Researcher: The target is 6,7-dimethyl-8-ribityllumazine synthase from Bacteroidota.

Target sequence: MATALKNLNEYNTATFADMSDKKFGIVVAEWHKDITDALSNGAIETLLKHGAQKENIFRNTVPGSFELTLGAQFLAQHEEIDAVICIGVVIKGDTKHDDYINHAVANGLTNVSLKYNKPVAFGLVTTNNLEQALDRAGGKHGNKGVEAAAAVIHMLSF

Starting minibinder sequence: SKQTFREAYDLVMSEIENADPDDFKSGDEIVEWIVEQGLVNPDDLTDDEIVAIHEAAVQLNMRMKQ

Structure prediction before any mutation:
Amino acid sequence: MATALKNLNEYNTATFADMSDKKFGIVVAEWHKDITDALSNGAIETLLKHGAQKENIFRNTVPGSFELTLGAQFLAQHEEIDAVICIGVVIKGDTKHDDYINHAVANGLTNVSLKYNKPVAFGLVTTNNLEQALDRAGGKHGNKGVEAAAAVIHMLSF
Amino acid sequence: SKQTFREAYDLVMSEIENADPDDFKSGDEIVEWIVEQGLVNPDDLTDDEIVAIHEAAVQLNMRMKQ
């Protein structure tokens, strides 16, 4: 029953501040570029929907997901950047390398966020195959980049 | 015998130092390579220790490319 909420996935956007005076870094891994581009487009569209100005959104690429942490630091260290959104994809293989990458990135982004006292959103998609990743990049299950951008907007509205 | 953190760290750093730094296009490939080569025994170290070694290896590779 949805009588208490109009949309169960909906954040309470009535408290979201206008983003027109905010500057955003977006760090995108080149690994699986078609998917990461779709995720980053979702994030950018979400920022624009909430008032962010296109010229205040700074998109940079890094080689892979493991480099998202240093990429985030390069952007977050600039006083004018208010928040950073990190976008990456890891496809599970026969080994534990995906677990190690996810662990390193999650820990590293938390450290960057706390070091610079800025929201750093973690838009990493980890799936068993490319089709599942596409479903989370604007397909059947939404867009993880949109969710990451919404989280950043929420934290900046805090 | 059980692999220690120092033994794993020294082995990985030595192998990265001896590799062609341009063979790795990203840190993800370095992590995958370390796992594929079996340089670190996952039963002997914690995940935090293993990730610390991966981080050091990626940083060494970045310095070698400069």
């Amino acid at each position: 029953m949805a009588t208490a909420l109009k949309n169960l996935n909906e954040y309470n956007t009535a408290t979201f501040a206008d983003m027109s005076d905010k500057k955003f870094g977006i760090v995108v891994a080149e690994w699986h570029k078609d998917i990461t581009d779709a995720l980053s487009n979702g994030a950018i569209e979400t920022l624009l929907k909430h008032g962010a100005q296109k010229e205040n959104i700074f998109r940079n690429t890094v080689p892979g997901s493991f480099e998202l942490t240093l990429g985030a630091q390069f952007l977050a260290q600039h006083e004018e950047i208010d928040a950073v959104i990190c976008i990456g994809v890891v496809i599970k293989g026969d080994t534990k390398h995906d677990d190690y990458i996810n662990h390193a990135v999650a820990n590293g982004l938390t450290n960057v966020s706390l070091k610079y006292n800025k929201p750093v959103a973690f838009g990493l998609v980890t799936t068993n195959n490319l089709e599942q990743a596409l479903d989370r990049a604007g397909g059947k299950h939404g867009n993880k980049g949109v969710e990451a951008a919404a989280a950043v907007i929420h934290m900046l509205s805090f | 015998s059980k692999q220690t953190f120092r033994e794993a760290y020294d082995l990985v750093m030595s192998e990265i130092e001896n590799a062609d730094p341009d063979d790795f296009k990203s840190g993800d490939e370095i992590v995958e390579w370390i796992v594929e080569q079996g340089l670190v025994n996952p039963d002997d170290l914690t995940d935090d220790e293993i990730v610390a070694i991966h981080e050091a290896a990626v940083q060494l590779n970045m310095r070698m490319k400069q």

All structures and effects on binding here are computed, not measured in experiments.

Does predicted binding rise with isoleucine in place of the binder's Val58?

Modeller: No, it falls sharply. Val58, in the binder's third helix, rests against the target's Phe66. Isoleucine is only slightly larger, yet the mutant cannot be placed reliably on the target. Space there may be tight.

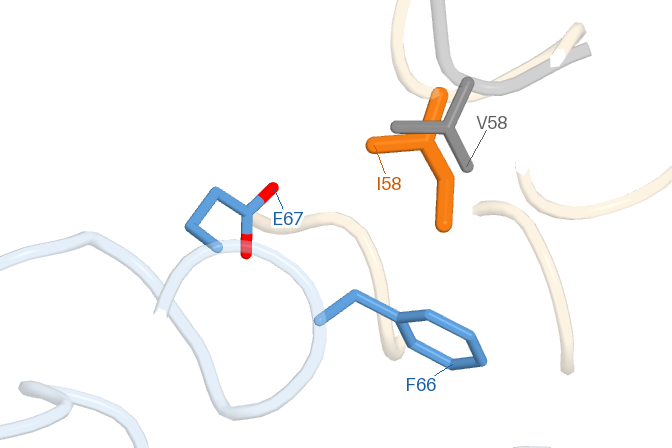
Isoleucine in place of Val58 near Phe66 and Glu67, with the old side chain gray, the new one orange and target residues blue. Only one of the repeated predictions is pictured each time, with dashes for its possible hydrogen bonds; the text goes by what most predictions agree on, which may be fewer bonds.

Researcher: How would you classify the effect of tyrosines in place of both Ser26 and Asp48?

Modeller: Predicted binding is greatly decreased. Ser26, in a binder loop, touches the target's Pro63, while Asp48 in the third helix hydrogen-bonds to the target's His103. With both rings present, the binding position is uncertain, and either change could be responsible.

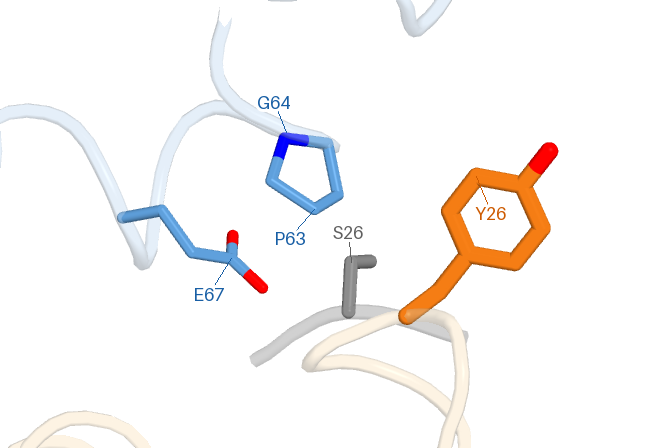
Tyrosine in place of Ser26, with the target's Pro63, Gly64 and Glu67.

Researcher: Is a mutant with arginine in place of His54 expected to bind worse?

Modeller: Yes, much worse. His54, in the third helix, lies against the target's Phe66 and Tyr100, and the mutant has no dependable binding arrangement. A long, charged side chain probably suits those aromatic neighbours less than a ring does.

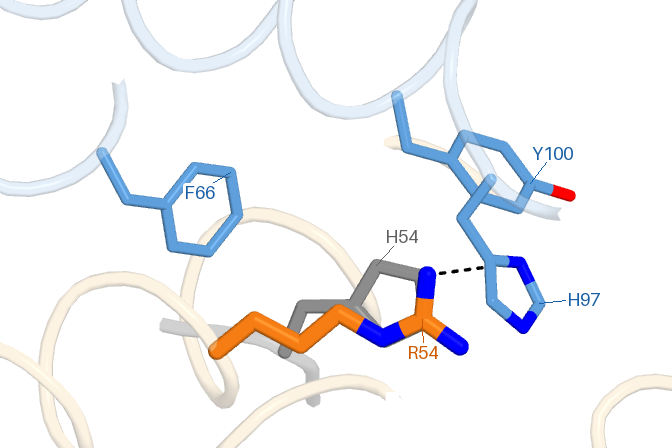
Arginine in place of His54, with the target's Phe66, His97 and Tyr100.

Researcher: Should glutamate in place of Gly27 count as a gain in binding?

Modeller: No, a large loss is predicted. Gly27, in the second helix, hydrogen-bonds through its backbone to the target's Glu67. The mutant's placement is unresolved, but a side chain could crowd that close approach, and this one also brings a like charge.

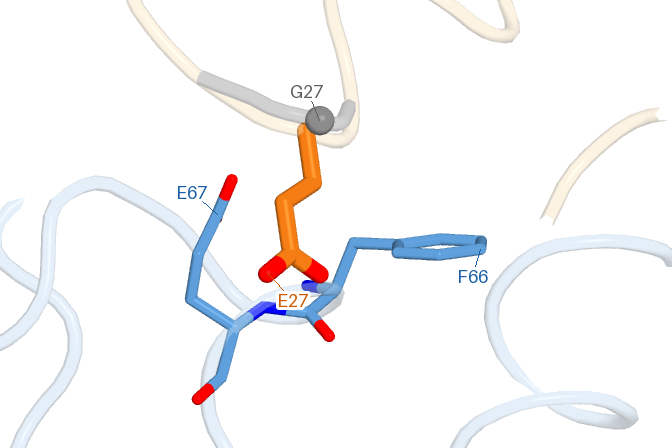
Glutamate in place of Gly27, overlaid on the earlier pose, with the target's Phe66 and Glu67.

Researcher: Suppose threonine stood in place of Val35. Would the binder be poorer?

Modeller: No, it is predicted to be about as good. From the second helix, Val35 touches the target's Thr95, His97 and Tyr100. Threonine, similar in shape but more polar, keeps only Thr95, so valine's other contacts may contribute little. The starting design remains the current lead.

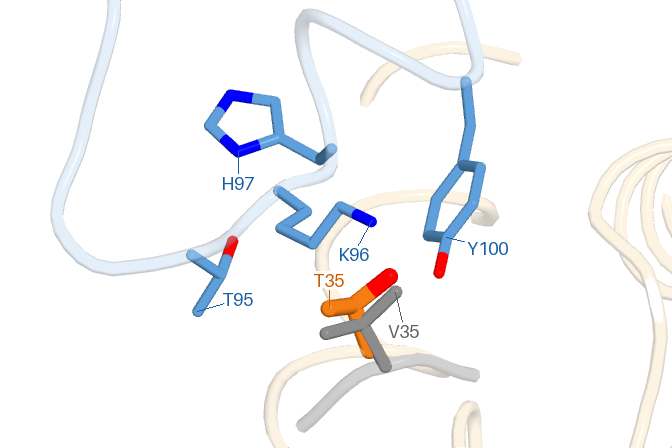
Threonine in place of Val35, with the target's Thr95, Lys96, His97 and Tyr100.

Researcher: Does glutamate in place of Ser26 make the association less stable?

Modeller: Yes, far less stable in the prediction, with no clear docking position. The small serine fits beside the target's Pro63. Glutamate may be too large, and its charge may be unwelcome near the target's Glu67.

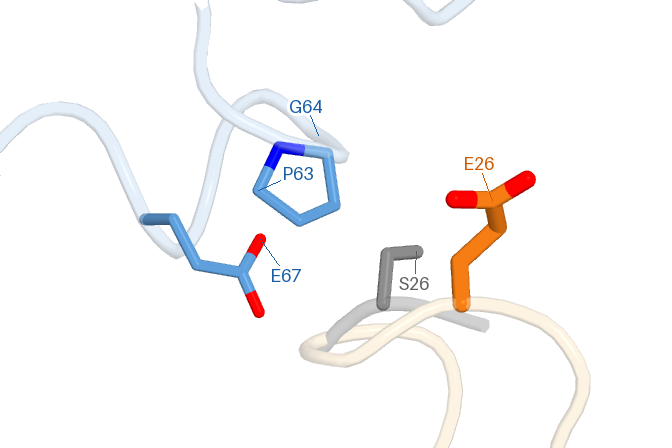
Glutamate in place of Ser26, overlaid on the earlier pose, with the target's Pro63, Gly64 and Glu67.

Researcher: Does binding rise with phenylalanine in place of Asp28?

Modeller: No, predicted binding falls. Asp28, in the second helix, nestles against the target's Gly64, Ser65 and Ile101 and hydrogen-bonds to the backbone of Ser65 and Phe66. The mutant's position is uncertain, but a phenyl ring cannot make those bonds, which seem to outweigh aspartate's repulsion from the target's nearby Glu67.

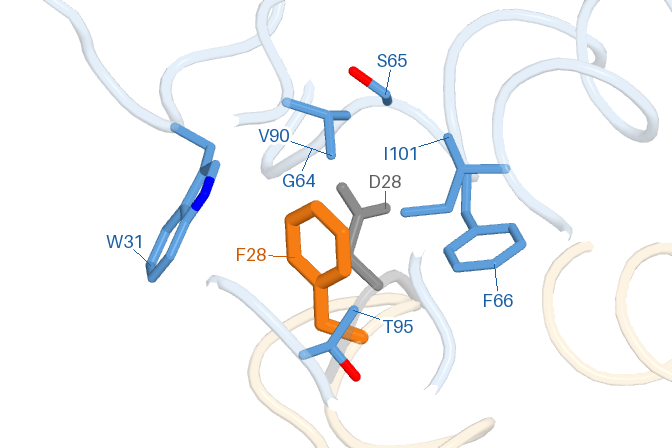
Phenylalanine in place of Asp28, with target residues including Gly64, Ser65, Phe66 and Ile101.

Researcher: Is binding increased, decreased or unchanged with phenylalanine in place of Lys25 and arginine in place of Val58?

Modeller: Greatly decreased, by prediction, and no trustworthy arrangement emerges. Lys25, in the loop, only grazes the target's Pro63, whereas Val58 meets its Phe66. Arginine may fit poorly where even isoleucine does, though the two changes cannot be separated.

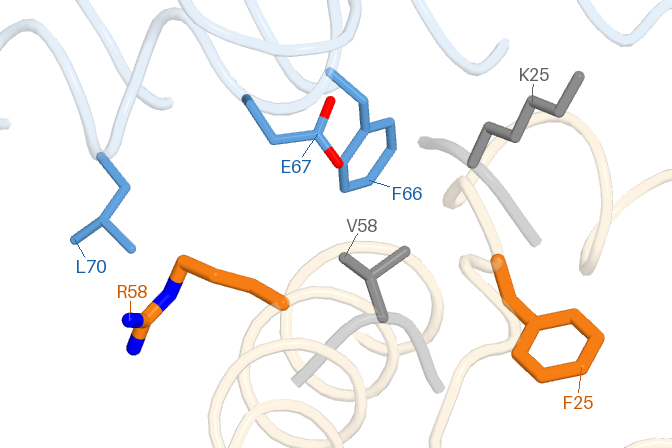
The mutant with arginine in place of Val58 and phenylalanine in place of Lys25, overlaid on the earlier pose, with the target's Phe66, Glu67 and Leu70.

Researcher: Will arginine in place of Gly27 make binding worse?

Modeller: Yes, predicted binding is far worse, and the placement is again unclear. Arginine could in principle pair with the target's Glu67, but both charges now fare badly here. That suggests the backbone hydrogen bond needs the room glycine leaves.

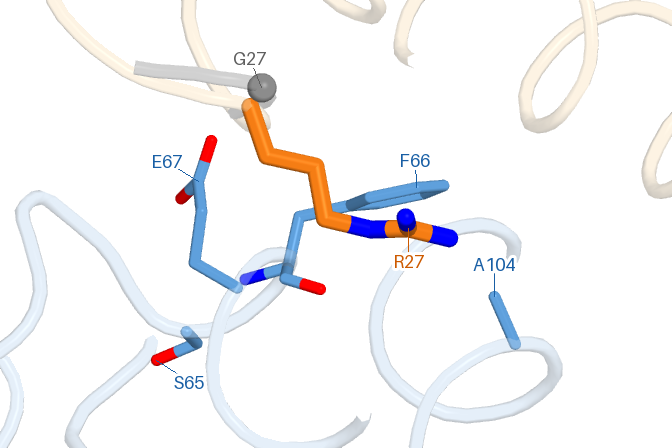
Arginine in place of Gly27, overlaid on the earlier pose, with the target's Ser65, Phe66, Glu67 and Ala104.

Researcher: Would methionine in place of Glu32, together with leucine in place of Val35, count as a gain?

Modeller: Yes, the mutant gains predicted binding. In the second helix, Met32 keeps glutamate's contact with the target's His97 and also reaches its Trp31. Leu35 retains the target's Thr95, His97 and Tyr100. Elsewhere, the binder's Glu29 now meets the target's Trp31, and its Asp47 meets Tyr100. More nonpolar surface against these rings plausibly helps, though neither change can be credited alone. Both carry forward in the current lead.

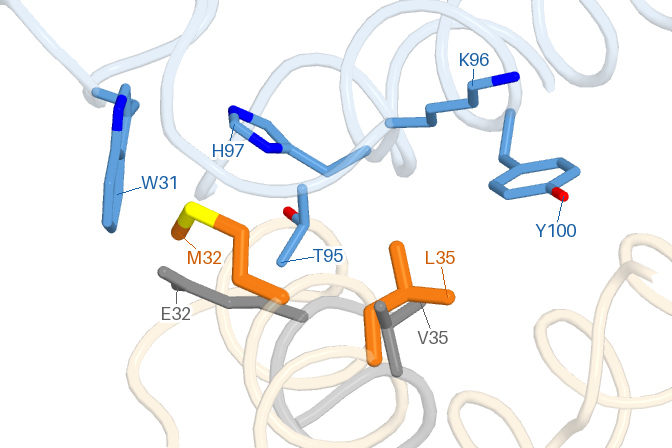
Leucine in place of Val35 and methionine in place of Glu32, with the target's Trp31, Thr95, Lys96, His97 and Tyr100.

Researcher: Suppose the current lead had tyrosine in place of Ser26. Would it be a poorer binder?

Modeller: Yes, a much poorer one in the prediction, with no reliable fit. This time Asp48 is intact, so tyrosine alone is enough to do harm. As with glutamate, the space beside the target's Pro63 seems too small.

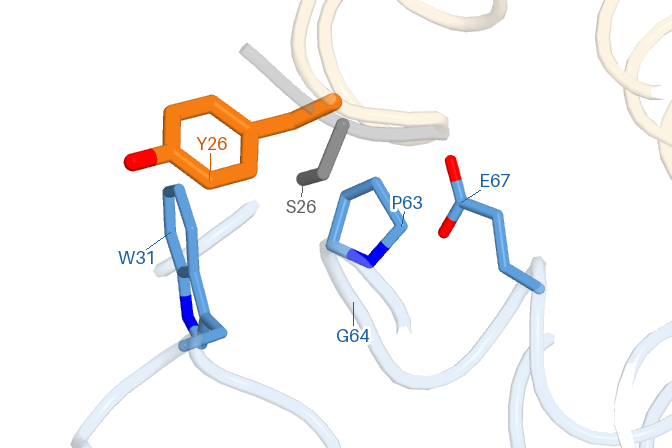
Tyrosine in place of Ser26, with the target's Trp31, Pro63, Gly64 and Glu67.

Researcher: Does methionine in place of Val58 destabilize the association?

Modeller: Yes, the modelled association becomes less stable. Met58 keeps the contact with the target's Phe66 and extends to Glu67, but the binder's Met32 loses the target's Trp31. A larger residue here may shift the whole binder, consistent with the other replacements for Val58.

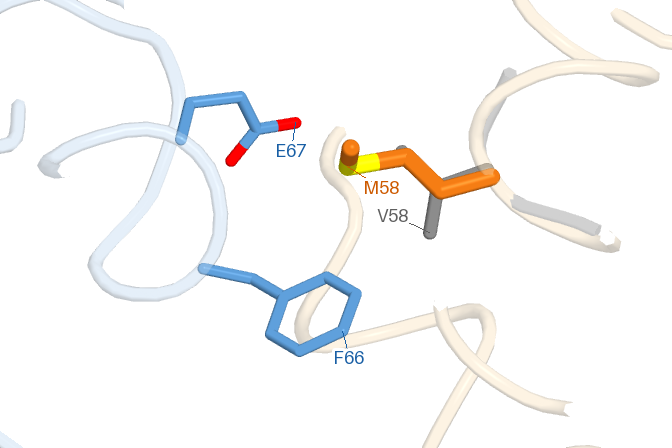
Methionine in place of Val58, with the target's Phe66 and Glu67.

Researcher: Does binding rise with isoleucine in place of Asp47?

Modeller: Yes, predicted binding rises. Asp47, in the third helix, touches the target's Tyr100, and isoleucine lies against both Tyr100 and His103. A nonpolar side chain probably covers those rings better than a carboxylate, which prefers water. Ile47 joins the current lead.

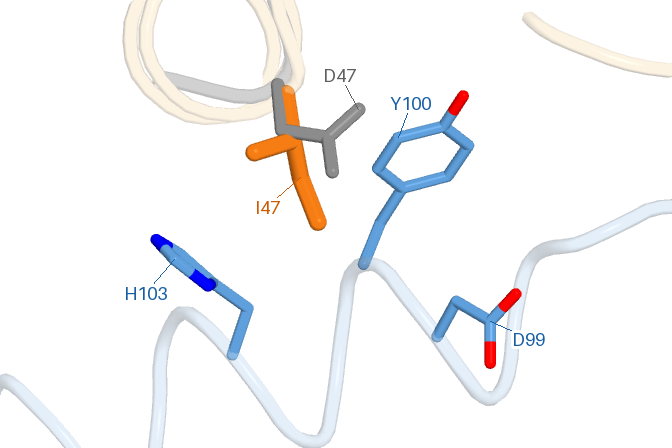
Isoleucine in place of Asp47, with the target's Asp99, Tyr100 and His103.

Researcher: How would you classify tyrosine in place of Gly27 combined with arginine in place of Val51?

Modeller: Predicted binding is greatly decreased, and the complex is poorly defined. Val51, in the third helix, sits against the target's Tyr100, His103 and Ala104, where arginine might be cramped. But tyrosine removes the glycine that bonds to the target's Glu67, which could explain the loss by itself.

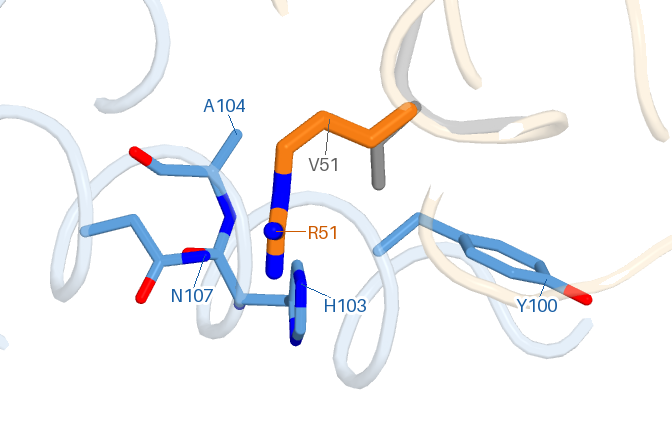
Arginine in place of Val51, overlaid on the earlier pose, with the target's Tyr100, His103, Ala104 and Asn107.

Researcher: Is a mutant with phenylalanine in place of Val31 expected to bind worse?

Modeller: Yes, far worse. The binder's Val31, in the second helix, tucks among the target's Phe66, His97 and Ile101. The mutant finds no convincing position, probably because the ring overfills a space suited to valine.

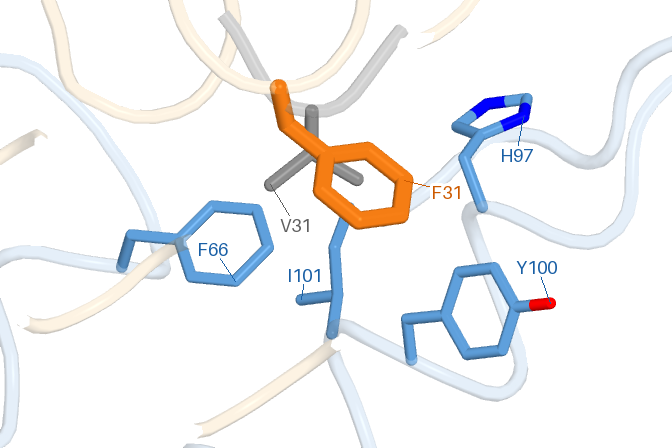
Phenylalanine in place of Val31, with the target's Phe66, His97, Tyr100 and Ile101.

Researcher: Should phenylalanine in place of His54 be considered a gain?

Modeller: Yes, it gains predicted binding and enters the current lead. Phe54 touches the same target residues, Phe66 and Tyr100, while the binder's Val51 loses contact with Tyr100 and His103. The contact pattern alone doesn't explain the gain. A nonpolar ring likely suits this aromatic site better than polar histidine or charged arginine.

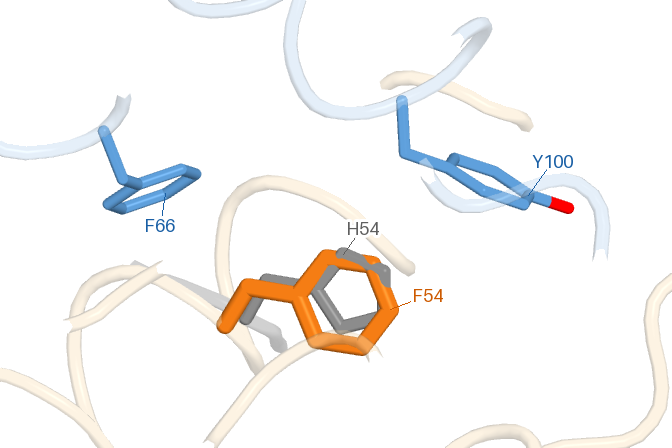
Phenylalanine in place of His54, with the target's Phe66 and Tyr100.

Researcher: Suppose this lead carried glutamate in place of Ser26. Would it become poorer?

Modeller: Yes, far poorer by prediction, just as in the starting design. Serine's contact with the target's Pro63 gives way to an uncertain placement, so the gains elsewhere apparently cannot offset a larger, charged residue in this loop.

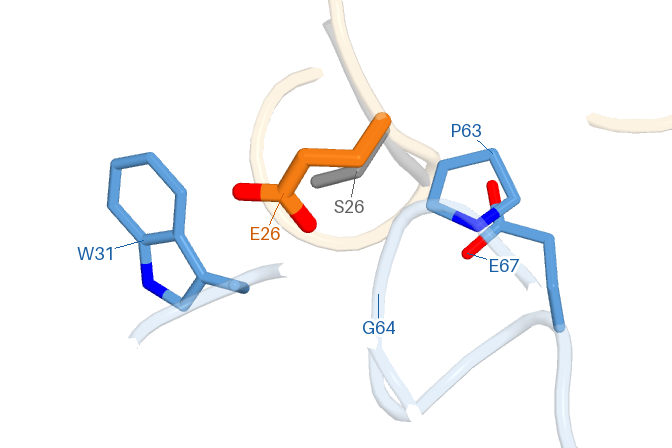
Glutamate in place of Ser26, with the target's Trp31, Pro63, Gly64 and Glu67.

Researcher: Do arginine in place of Lys25 and serine in place of Val31 make the association less stable?

Modeller: Yes, it is predicted to be much less stable. Arg25 only brushes the target's Trp31 and Pro63. Ser31 trades valine's packing against the target's Phe66, His97 and Ile101 for a hydrogen bond to His97. The binder's Asp28 and Met32 also gain backbone hydrogen bonds with His97, and its Val51 regains Tyr100, but Met32 loses Trp31. Lost nonpolar packing at binder position 31 is the likelier cause, although that change is not isolated.

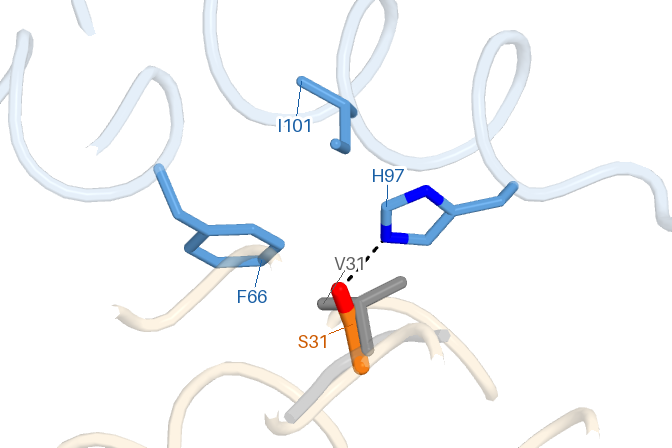
Serine in place of Val31, with the target's Phe66, His97 and Ile101.

Researcher: Does binding rise with methionine in place of Ile47?

Modeller: No, predicted binding stays about flat. Methionine covers the target's Tyr100 and His103 as isoleucine does, suggesting that nonpolar character matters more here than exact shape. The current lead keeps Ile47.

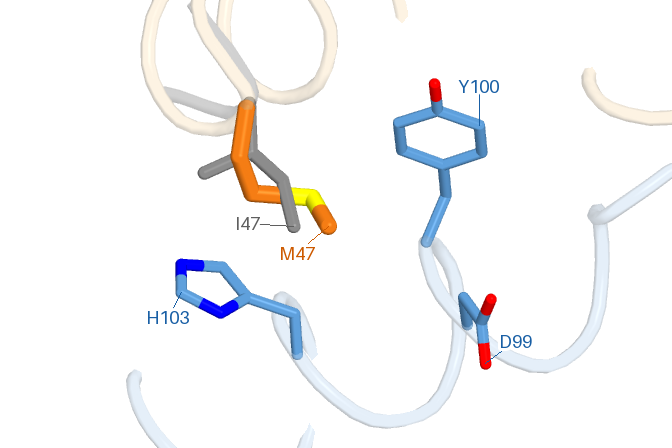
Methionine in place of Ile47, with the target's Asp99, Tyr100 and His103.

Researcher: Which design is best overall?

Modeller: The one carrying Met32, Leu35, Ile47 and Phe54. It is predicted to bind far better than the starting design, with a confidently modelled interface.

Its sequence is: SKQTFREAYDLVMSEIENADPDDFKSGDEIVMWILEQGLVNPDDLTIDEIVAIFEAAVQLNMRMKQ

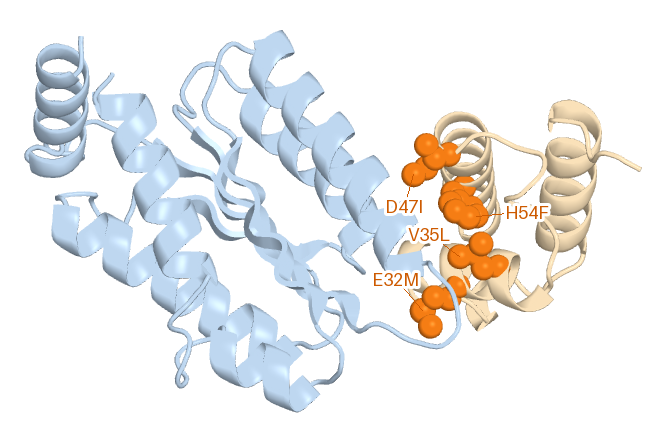
The whole final complex, with the target pale blue, the binder pale orange and the side chains that differ from the start as orange spheres.

Researcher: What does this target want from a binder?

Modeller: The predictions favor a close-fitting polar anchor beside nonpolar packing. The anchor is the binder's Ser26 against the target's Pro63, Gly27 bonding to Glu67, and Asp28 bonding to the backbone of Ser65 and Phe66. The binder's Asp48 also keeps its hydrogen bond to the target's His103, though its importance is not tested alone.

Around the target's Phe66, they favor valine at binder positions 31 and 58 and phenylalanine at 54, which also meets Tyr100. Isoleucine or methionine at binder position 47 covers the target's Tyr100 and His103, with the binder's Ile50 and Val51 packing nearby. Met32 and Leu35 are favored as a pair, spanning the target's Trp31, Thr95, His97 and Tyr100.

They argue against bulky or charged residues at binder positions 26 and 27, trading Asp28 for a nonpolar ring, enlarging Val31 or Val58, and arginine at 54. Shrinking Val31 to serine also looks risky, even with the hydrogen bond it brings.